Mutations in a nanobody against a Methylobacterium HTH HARE-type domain-containing protein

The nanobody covers a largely helical surface of its target, an HTH HARE-type domain-containing protein from Methylobacterium. Hydrophobic patches lie among polar and charged side chains on the helices, and the site extends onto a strand and the arginine-bearing C-terminal loop.

Target sequence: MPEDKPFVVEGYEVPTRIVDAAMQEIGSRSGFRAGEIQAFLVESGVPTAAVDPKYGPWGPANRIADRLLQRARRAGLIEYRKGLWHRRPSAGARTAAGT

Starting nanobody: QVQLVESGGGLVQPGGSLRLSCAASGFTISRANMGWYRQAPGKQRELVARFGIFGYTNYADSVKGRFTISGDNAKNTVYLQMNSLKPEDTAVYYCNAFILRRTRGLSFEEYWGQGTQVTVSS

Here is the predicted structure of the unmutated complex.
Amino acid sequence: MPEDKPFVVEGYEVPTRIVDAAMQEIGSRSGFRAGEIQAFLVESGVPTAAVDPKYGPWGPANRIADRLLQRARRAGLIEYRKGLWHRRPSAGARTAAGT
Amino acid sequence: QVQLVESGGGLVQPGGSLRLSCAASGFTISRANMGWYRQAPGKQRELVARFGIFGYTNYADSVKGRFTISGDNAKNTVYLQMNSLKPEDTAVYYCNAFILRRTRGLSFEEYWGQGTQVTVSS
């Protein structure tokens, strides 16, 4: 994501620390549902009530999670398979094993 | 260069306690998801505990209430406090770091320590 553009979802500007933390969760988990990322976002401080009521009565965690999951998928980091999100086998090709 | 060095493993009686340490170098733990995994002989490696950049924690069901993960940013070290140990906890325990990079598009790096043996037996 561009560092100089705000990430605004349903009227809520998502703090960069929360975006980064959520992306790290997405990349480090295995076989997970979108709801797990939504729960993480709420626990990290994303509002559960609407910030802008024109988008409905609920906070933006569902939409934030969806956008971040799709971003990770487009970057080749994860794939959706059999109802779950999975890290792609080639993700982290430049990681080195610690020894 | 990234290194993860575990310590604190050993032999302990059932019901006993151990504290594992994972000293990290080459990155700051405040910018990583840190975790402990374990692997018993002949079994798949499994998540034990995870510690995120906001201090978010996640535990395997089998260790909830007995194990606590924590971090010390000043020492760049992650800990696993293990209480009420059971023979089923016998395994090699590995420190894991997951780091998101954005310098040339989104990518991630994953690092593992060499492991420390925990043996729980009478």
């Amino acid at each position: 994501m561009p560092e100089d553009k705000p990430f605004v979802v349903e009227g809520y500007e998502v703090p960069t620390r929360i975006v980064d933390a959520a992306m790290q969760e997405i990349g480090s988990r295995s076989g997970f549902r979108a709801g797990e990322i939504q729960a993480f976002l709420v626990e990290s401080g994303v509002p559960t009530a609407a910030v802008d009521p024109k988008y409905g009565p609920w906070g933006p965690a569902n939409r934030i999670a969806d956008r971040l999951l799709q971003r990770a998928r487009r970057a080749g980091l994860i794939e959706y398979r059999k109802g779950l999100w999975h890290r792609r086998p080639s993700a982290g090709a430049r990681t080195a094993a610690g020894t | 260069q990234v290194q993860l060095v575990e310590s604190g493993g050993g032999l302990v009686q059932p019901g006993g306690s151990l504290r594992l340490s994972c000293a990290a170098s080459g990155f700051t733990i405040s910018r990583a998801n840190m975790g402990w995994y374990r692997q018993a002989p002949g079994k798949q490696r499994e998540l034990v505990a995870r510690f995120g950049i906001f201090g978010y924690t996640n535990y395997a069901d089998s260790v909830k209430g007995r194990f606590t993960i924590s971090g010390d940013n000043a020492k760049n070290t992650v800990y696993l406090q293990m209480n009420s140990l059971k023979p089923e906890d016998t395994a090699v325990y590995y420190c894991n770091a997951f780091i998101l990079r954005r310098t040339r598009g989104l990518s991630f790096e994953e690092y593992w320590g060499q492991g420390t043996q925990v043996t729980v037996s009478s």

Residues are numbered sequentially along each chain, not by an antibody scheme. All structures and effects described here are computed predictions, with no experiment behind them. Each design adds a mutation to the running best, initially the starting nanobody.

1. F98V, in CDR3, is predicted to weaken binding. The phenylalanine lies against target Q24, G27 and S28, and with valine the complex cannot be modelled reliably. A short, branched side chain probably cannot cover this stretch of helix as the ring does. F98 stays.

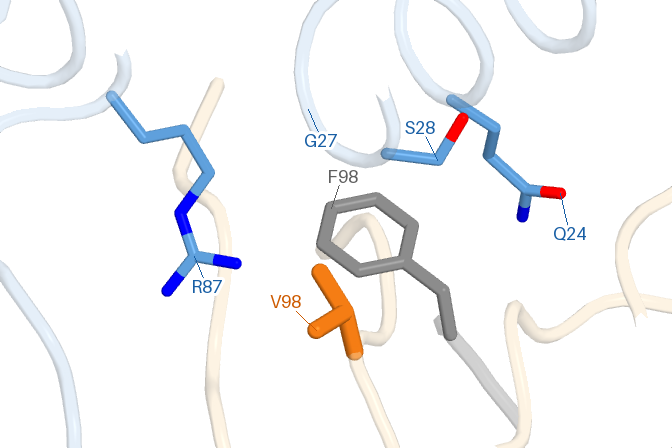
F98V near target Q24, G27, S28 and R87, with the old side chain gray, the new one orange and target residues blue. Each close-up shows one of several predicted models, with close polar atoms joined by dashes; only those that persist from model to model count as bonds in the text.

2. N33D, in CDR1, is computed to be unfavorable and is dropped. The asparagine has a backbone hydrogen bond with target Q24 and also bonds to E25, whereas the variant has no dependable placement. Aspartate loses the amide donor and may be repelled by E25.

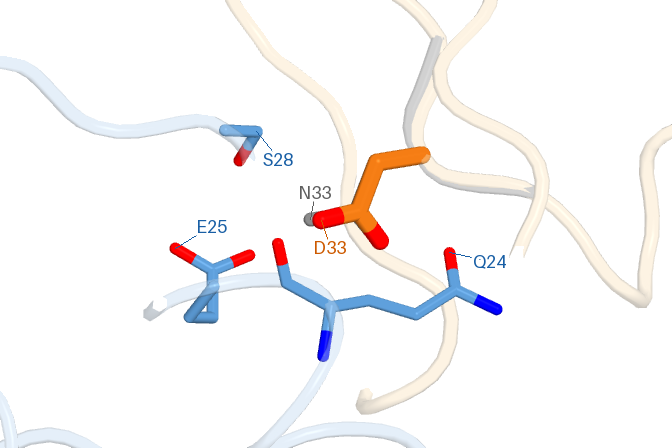
N33D overlaid on the earlier design's pose, with target Q24, E25 and S28.

3. With R50L, in CDR2, the modelled interaction gets weaker. Arginine forms a salt bridge with target E25 and a hydrogen bond with S28, despite lying near the positive R29. Leucine can make neither bond, which may explain why its binding mode is uncertain. R50 is kept.

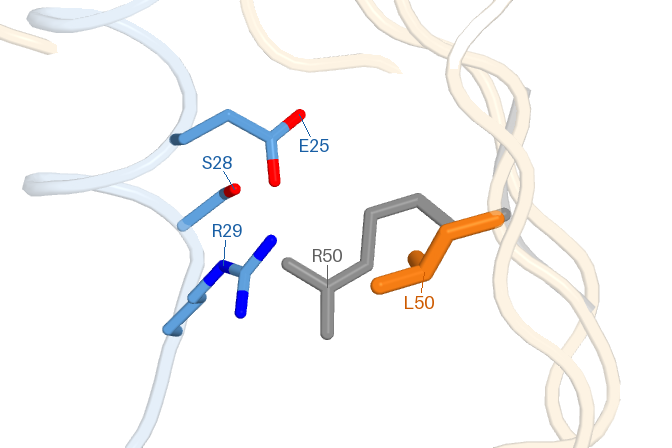
R50L overlaid on the earlier design's pose, with target E25, S28 and R29.

4. F54L, in CDR2, is predicted to strengthen binding and joins the running best. Leucine retains the ring's contacts with target R17, I18 and A21 but gives up S44, suggesting that a smaller hydrophobic group fits this patch better. Elsewhere, binder R102 comes near the like-charged target R71.

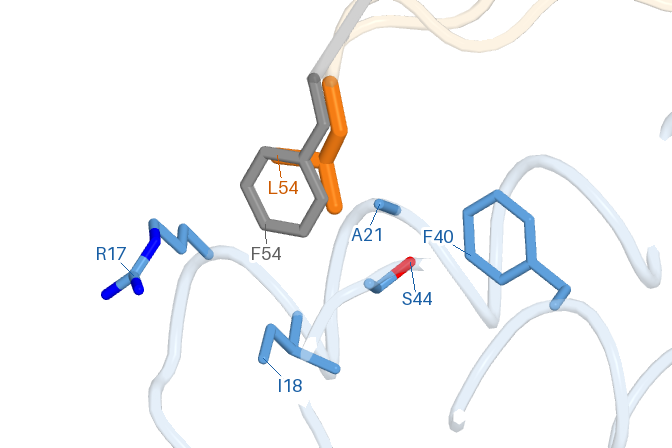
F54L among target R17, I18, A21, F40 and S44.

5. R104Y, in CDR3, leaves predicted binding essentially unchanged. Neither side chain keeps a consistent contact with the target, so exchanging a charge for a ring probably has little to act on. R104 stays.

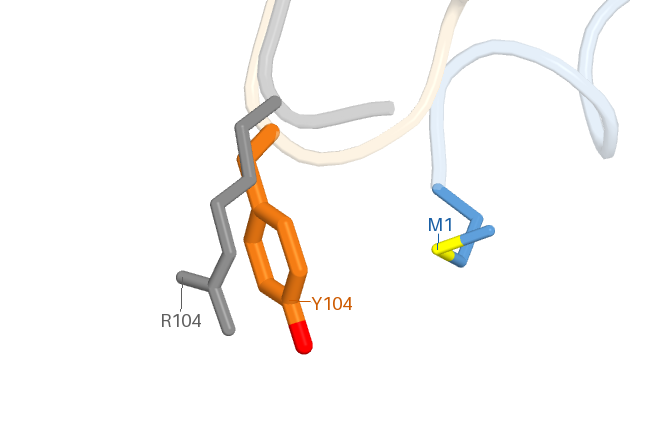
R104Y shown with target M1.

6. F98Y is computed to be unfavorable and is set aside. Only a hydroxyl is added, yet the nanobody can no longer be placed with confidence. Together with the valine result, this suggests that the surface at target Q24, G27 and S28 suits a ring but accommodates a polar tip poorly.

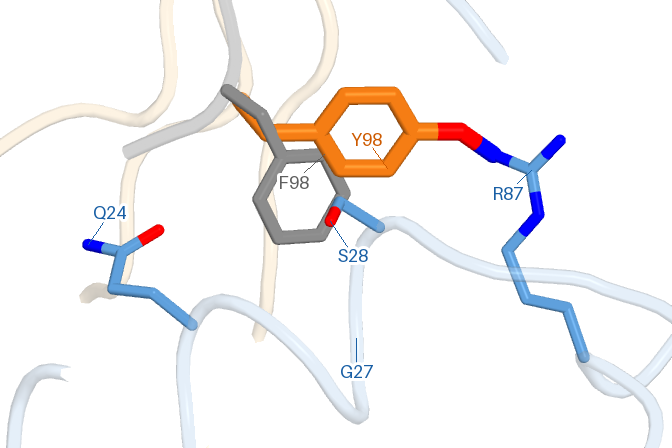
F98Y beside target Q24, G27, S28 and R87.

7. Y56R, in CDR2, is computed to be roughly neutral and is not adopted. Tyrosine rests on target F40 and E43, while arginine keeps the F40 contact and forms a salt bridge with E43. The cost of drawing those charges out of water may offset their attraction.

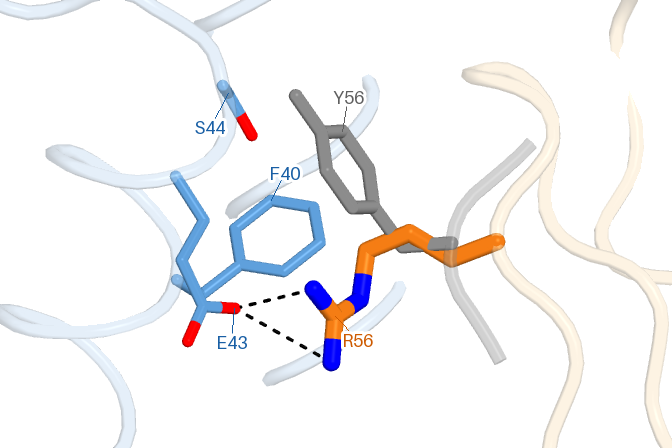
Y56R beside target F40, E43 and S44.

8. F108V, in CDR3, makes the modelled interaction weaker. Phenylalanine touches target G27 and L77, and the valine variant gives no trustworthy arrangement of the complex. Valine is plausibly too short to span these residues. The running best is unchanged.

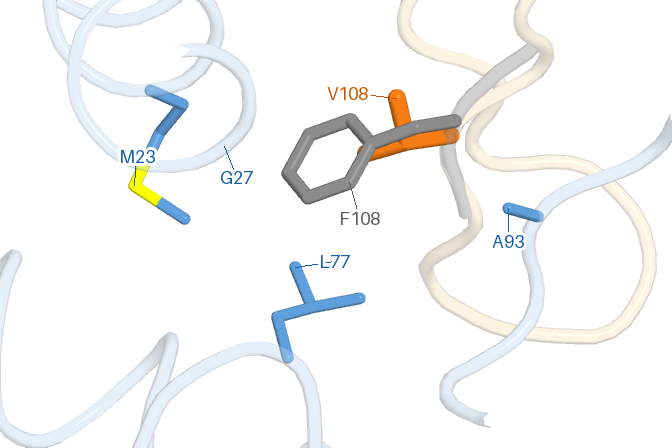
F108V with target M23, G27, L77 and A93.

9. Y56I is computed to be favorable and is carried forward. Isoleucine keeps tyrosine's contacts with target F40 and E43 and adds S44, so compact nonpolar packing seems more useful here than arginine's charge pairing. A backbone hydrogen bond with target Q24 also passes from binder R31 to F98, and binder R102 is no longer close to target R71.

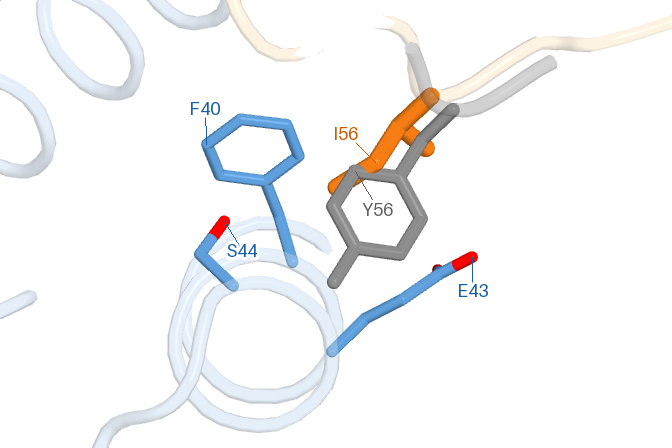
Y56I against target F40, E43 and S44.

10. R31D, in CDR1, makes no appreciable difference to predicted binding. Both side chains only graze target Q24, which probably explains why even a charge reversal is tolerated. R31 remains.

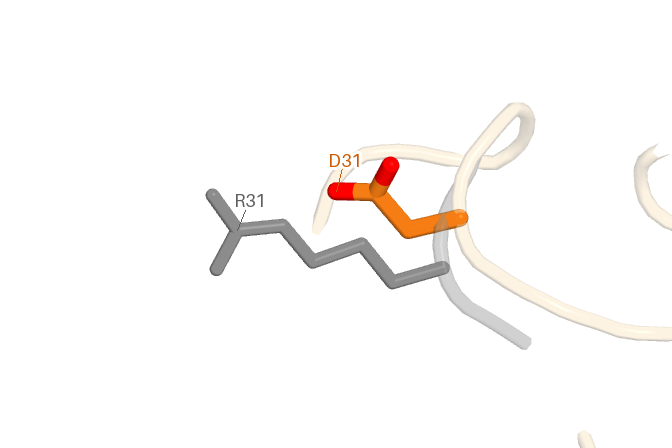
R31D, with no target residue near enough to be drawn.

11. Y111P, in CDR3, is predicted to weaken binding greatly and is rejected. Tyrosine lies against target R94, whereas proline just brushes A96. Backbone hydrogen bonding with target Q24 shifts from binder F98 and L100 to R31 and N33, suggesting that proline's constrained backbone disturbs the wider loop.

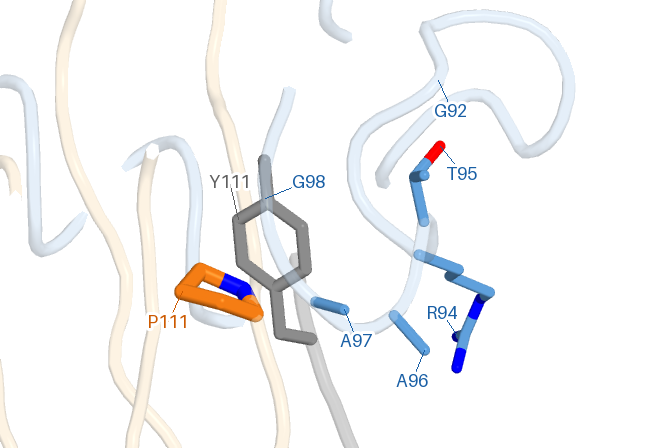
Y111P near the target's C-terminal loop, including R94, T95 and A96.

12. With S107E, in CDR3, the modelled interaction gets stronger, giving a new running best. Serine scarcely reaches target L77 and glutamate has no stable partner, so direct contacts do not explain the gain. It may be indirect: binder N58 gains a hydrogen bond to target R29, and binder F108 trades target G27 for A91 and G92, although binder E110 loses a backbone bond with target R94.

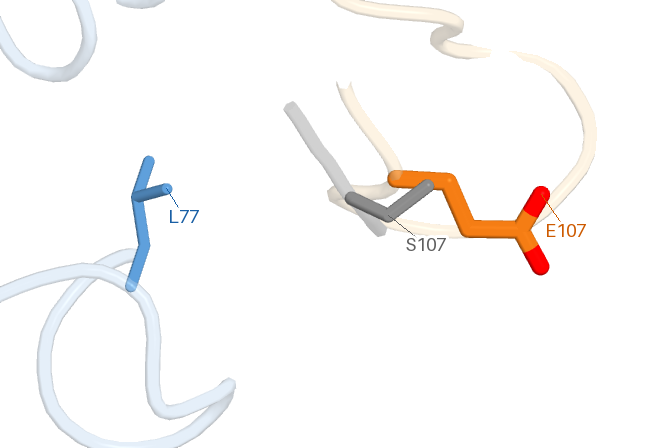
S107E shown with target L77.

13. Y111H is computed to be unfavorable, so Y111 stays. In the running best, tyrosine rests on target A96, while the smaller, more polar histidine finds no lasting contact. Other contacts rearrange too, and losing the bond between binder N58 and target R29 may contribute.

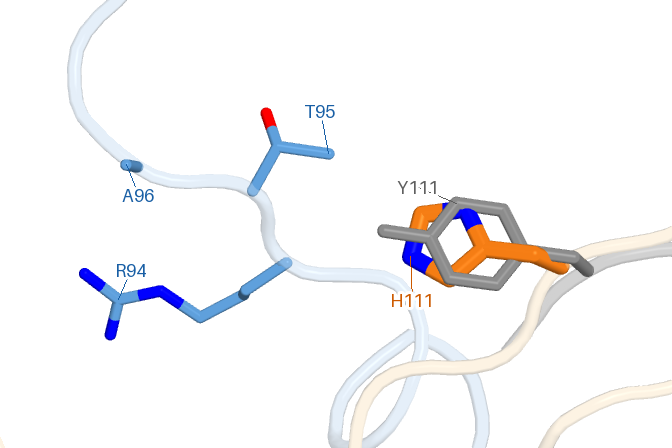
Y111H beside target R94, T95 and A96.

14. L54R makes the modelled interaction much weaker and is discarded. Leucine sits on target I18 and A21, and with arginine no reliable binding mode emerges. A long, charged side chain probably suits this nonpolar patch poorly, especially with target R17 nearby.

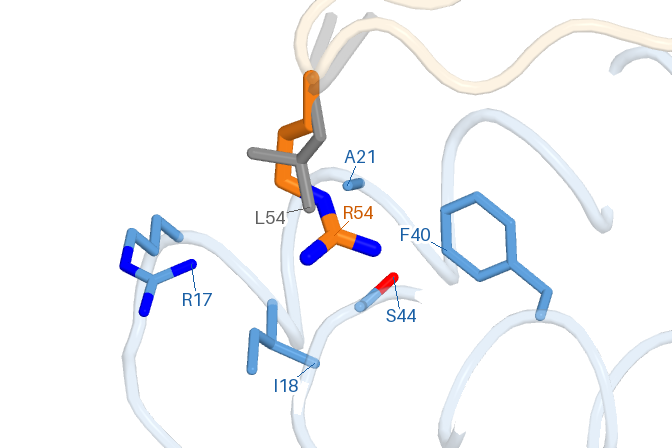
L54R overlaid on the earlier design's pose, with target R17, I18, A21, F40 and S44.

15. N33F is computed to be strongly unfavorable. Asparagine now touches target Q24 and hydrogen-bonds to E25 and S28, while the variant's position on the target is unresolved. A bulky ring cannot replace those bonds and may crowd the helix. N33 is retained.

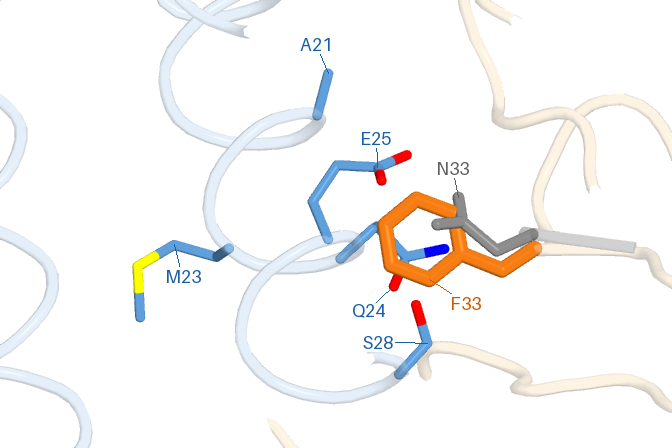
N33F overlaid on the earlier design's pose, with target A21, M23, Q24, E25 and S28.

16. E109Y, in CDR3, is predicted to weaken binding and is not kept. Both residues lie against target R94, but only glutamate forms a salt bridge with it, so the charge appears to matter. The hydrogen bond from binder N58 to target R29 also disappears.

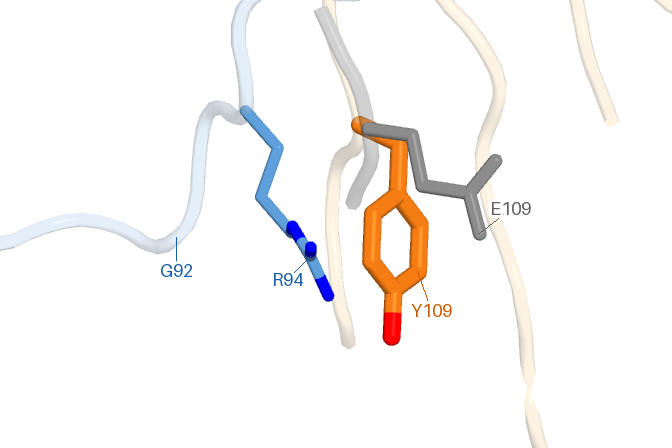
E109Y beside target G92 and R94.

17. F108R is predicted to strengthen binding and enters the running best. Phenylalanine contacts target L77, R87, A91, G92 and A93. Arginine still lies along L77 and R87, hydrogen-bonds to the target backbone at G27, L77 and R88, and pairs its own backbone with that of R94. It has the reach that valine lacks, and its new bonds apparently outweigh the nearby positive charge of R87.

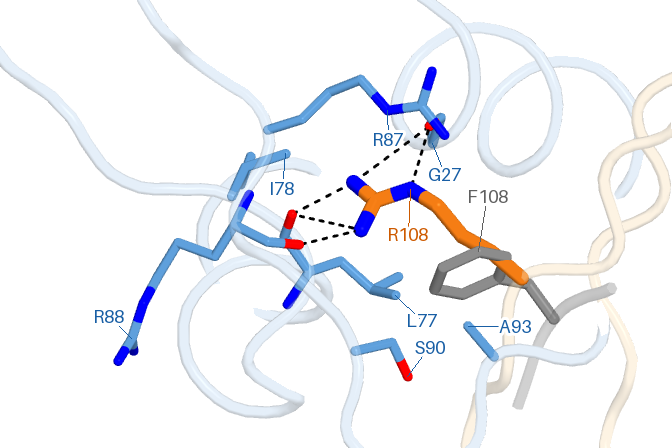
F108R among target G27, L77, I78, R87, R88, S90 and A93.

18. With L54F, a return to the starting residue, the modelled interaction gets much weaker. Phenylalanine keeps leucine's contacts with target R17, I18 and A21 and adds S44, but packing is lost between binder R50 and target R29 and between binder I53 and target D20. The larger ring may displace the rest of CDR2. L54 stays.

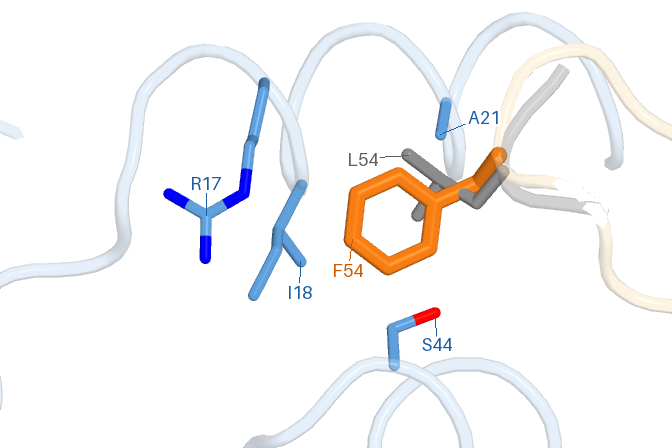
L54F against target R17, I18, A21 and S44.

19. R50F is computed to be highly unfavorable and is dropped. Phenylalanine merely touches target E25, losing arginine's salt bridge to it, the hydrogen bond to S28 and the packing against R29. Binder N33 also loses its packing against target Q24. As with leucine, nonpolar bulk seems a poor substitute for these polar bonds.

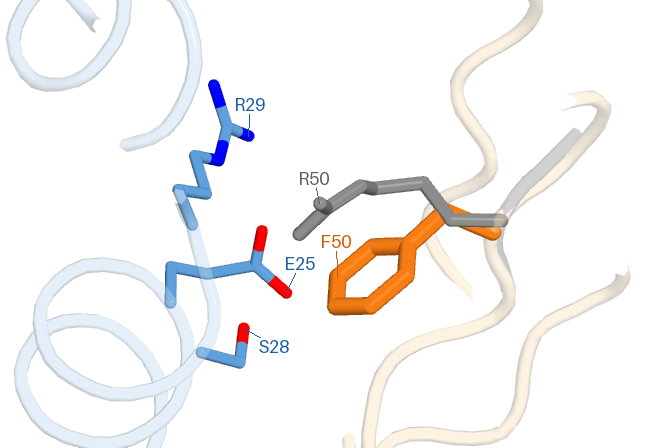
R50F beside target E25, S28 and R29.

The best design overall carries F54L+Y56I+S107E+F108R. It is predicted to bind much more strongly than the starting nanobody, and its interface is modelled with confidence.

Final sequence: QVQLVESGGGLVQPGGSLRLSCAASGFTISRANMGWYRQAPGKQRELVARFGILGITNYADSVKGRFTISGDNAKNTVYLQMNSLKPEDTAVYYCNAFILRRTRGLEREEYWGQGTQVTVSS

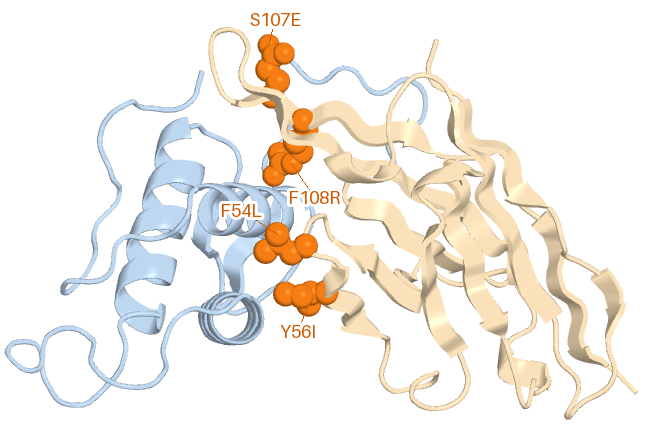
The whole final complex, with the target pale blue, the binder pale orange and side chains that differ from the start as orange spheres.

The predictions favor a binder that meets the target helix around Q24, E25 and S28 with hydrogen-bond donors at N33 and R50 and a plain aromatic ring at F98. They disfavor aspartate or phenylalanine at binder position 33, hydrophobic replacements at 50, and valine or tyrosine at 98.

On the neighboring patches, they favor medium-sized aliphatic side chains: binder L54 against target R17, I18 and A21, and binder I56 against target F40, E43 and S44. Phenylalanine and arginine are best avoided at 54, and a salt bridge from 56 brings no computed gain over tyrosine.

Toward the target's C-terminus, the predictions favor binder R108 reaching exposed backbone, flanked by acidic residues. Binder E109 pairs with target R94 and binder E110 with target R87, while E107 helps for less clear reasons. Tyrosine is preferred to histidine and especially proline at binder position 111, although it is not among the final design's steady contacts. Binder positions 31 and 104 have little contact with the target and appear indifferent to the mutations tried.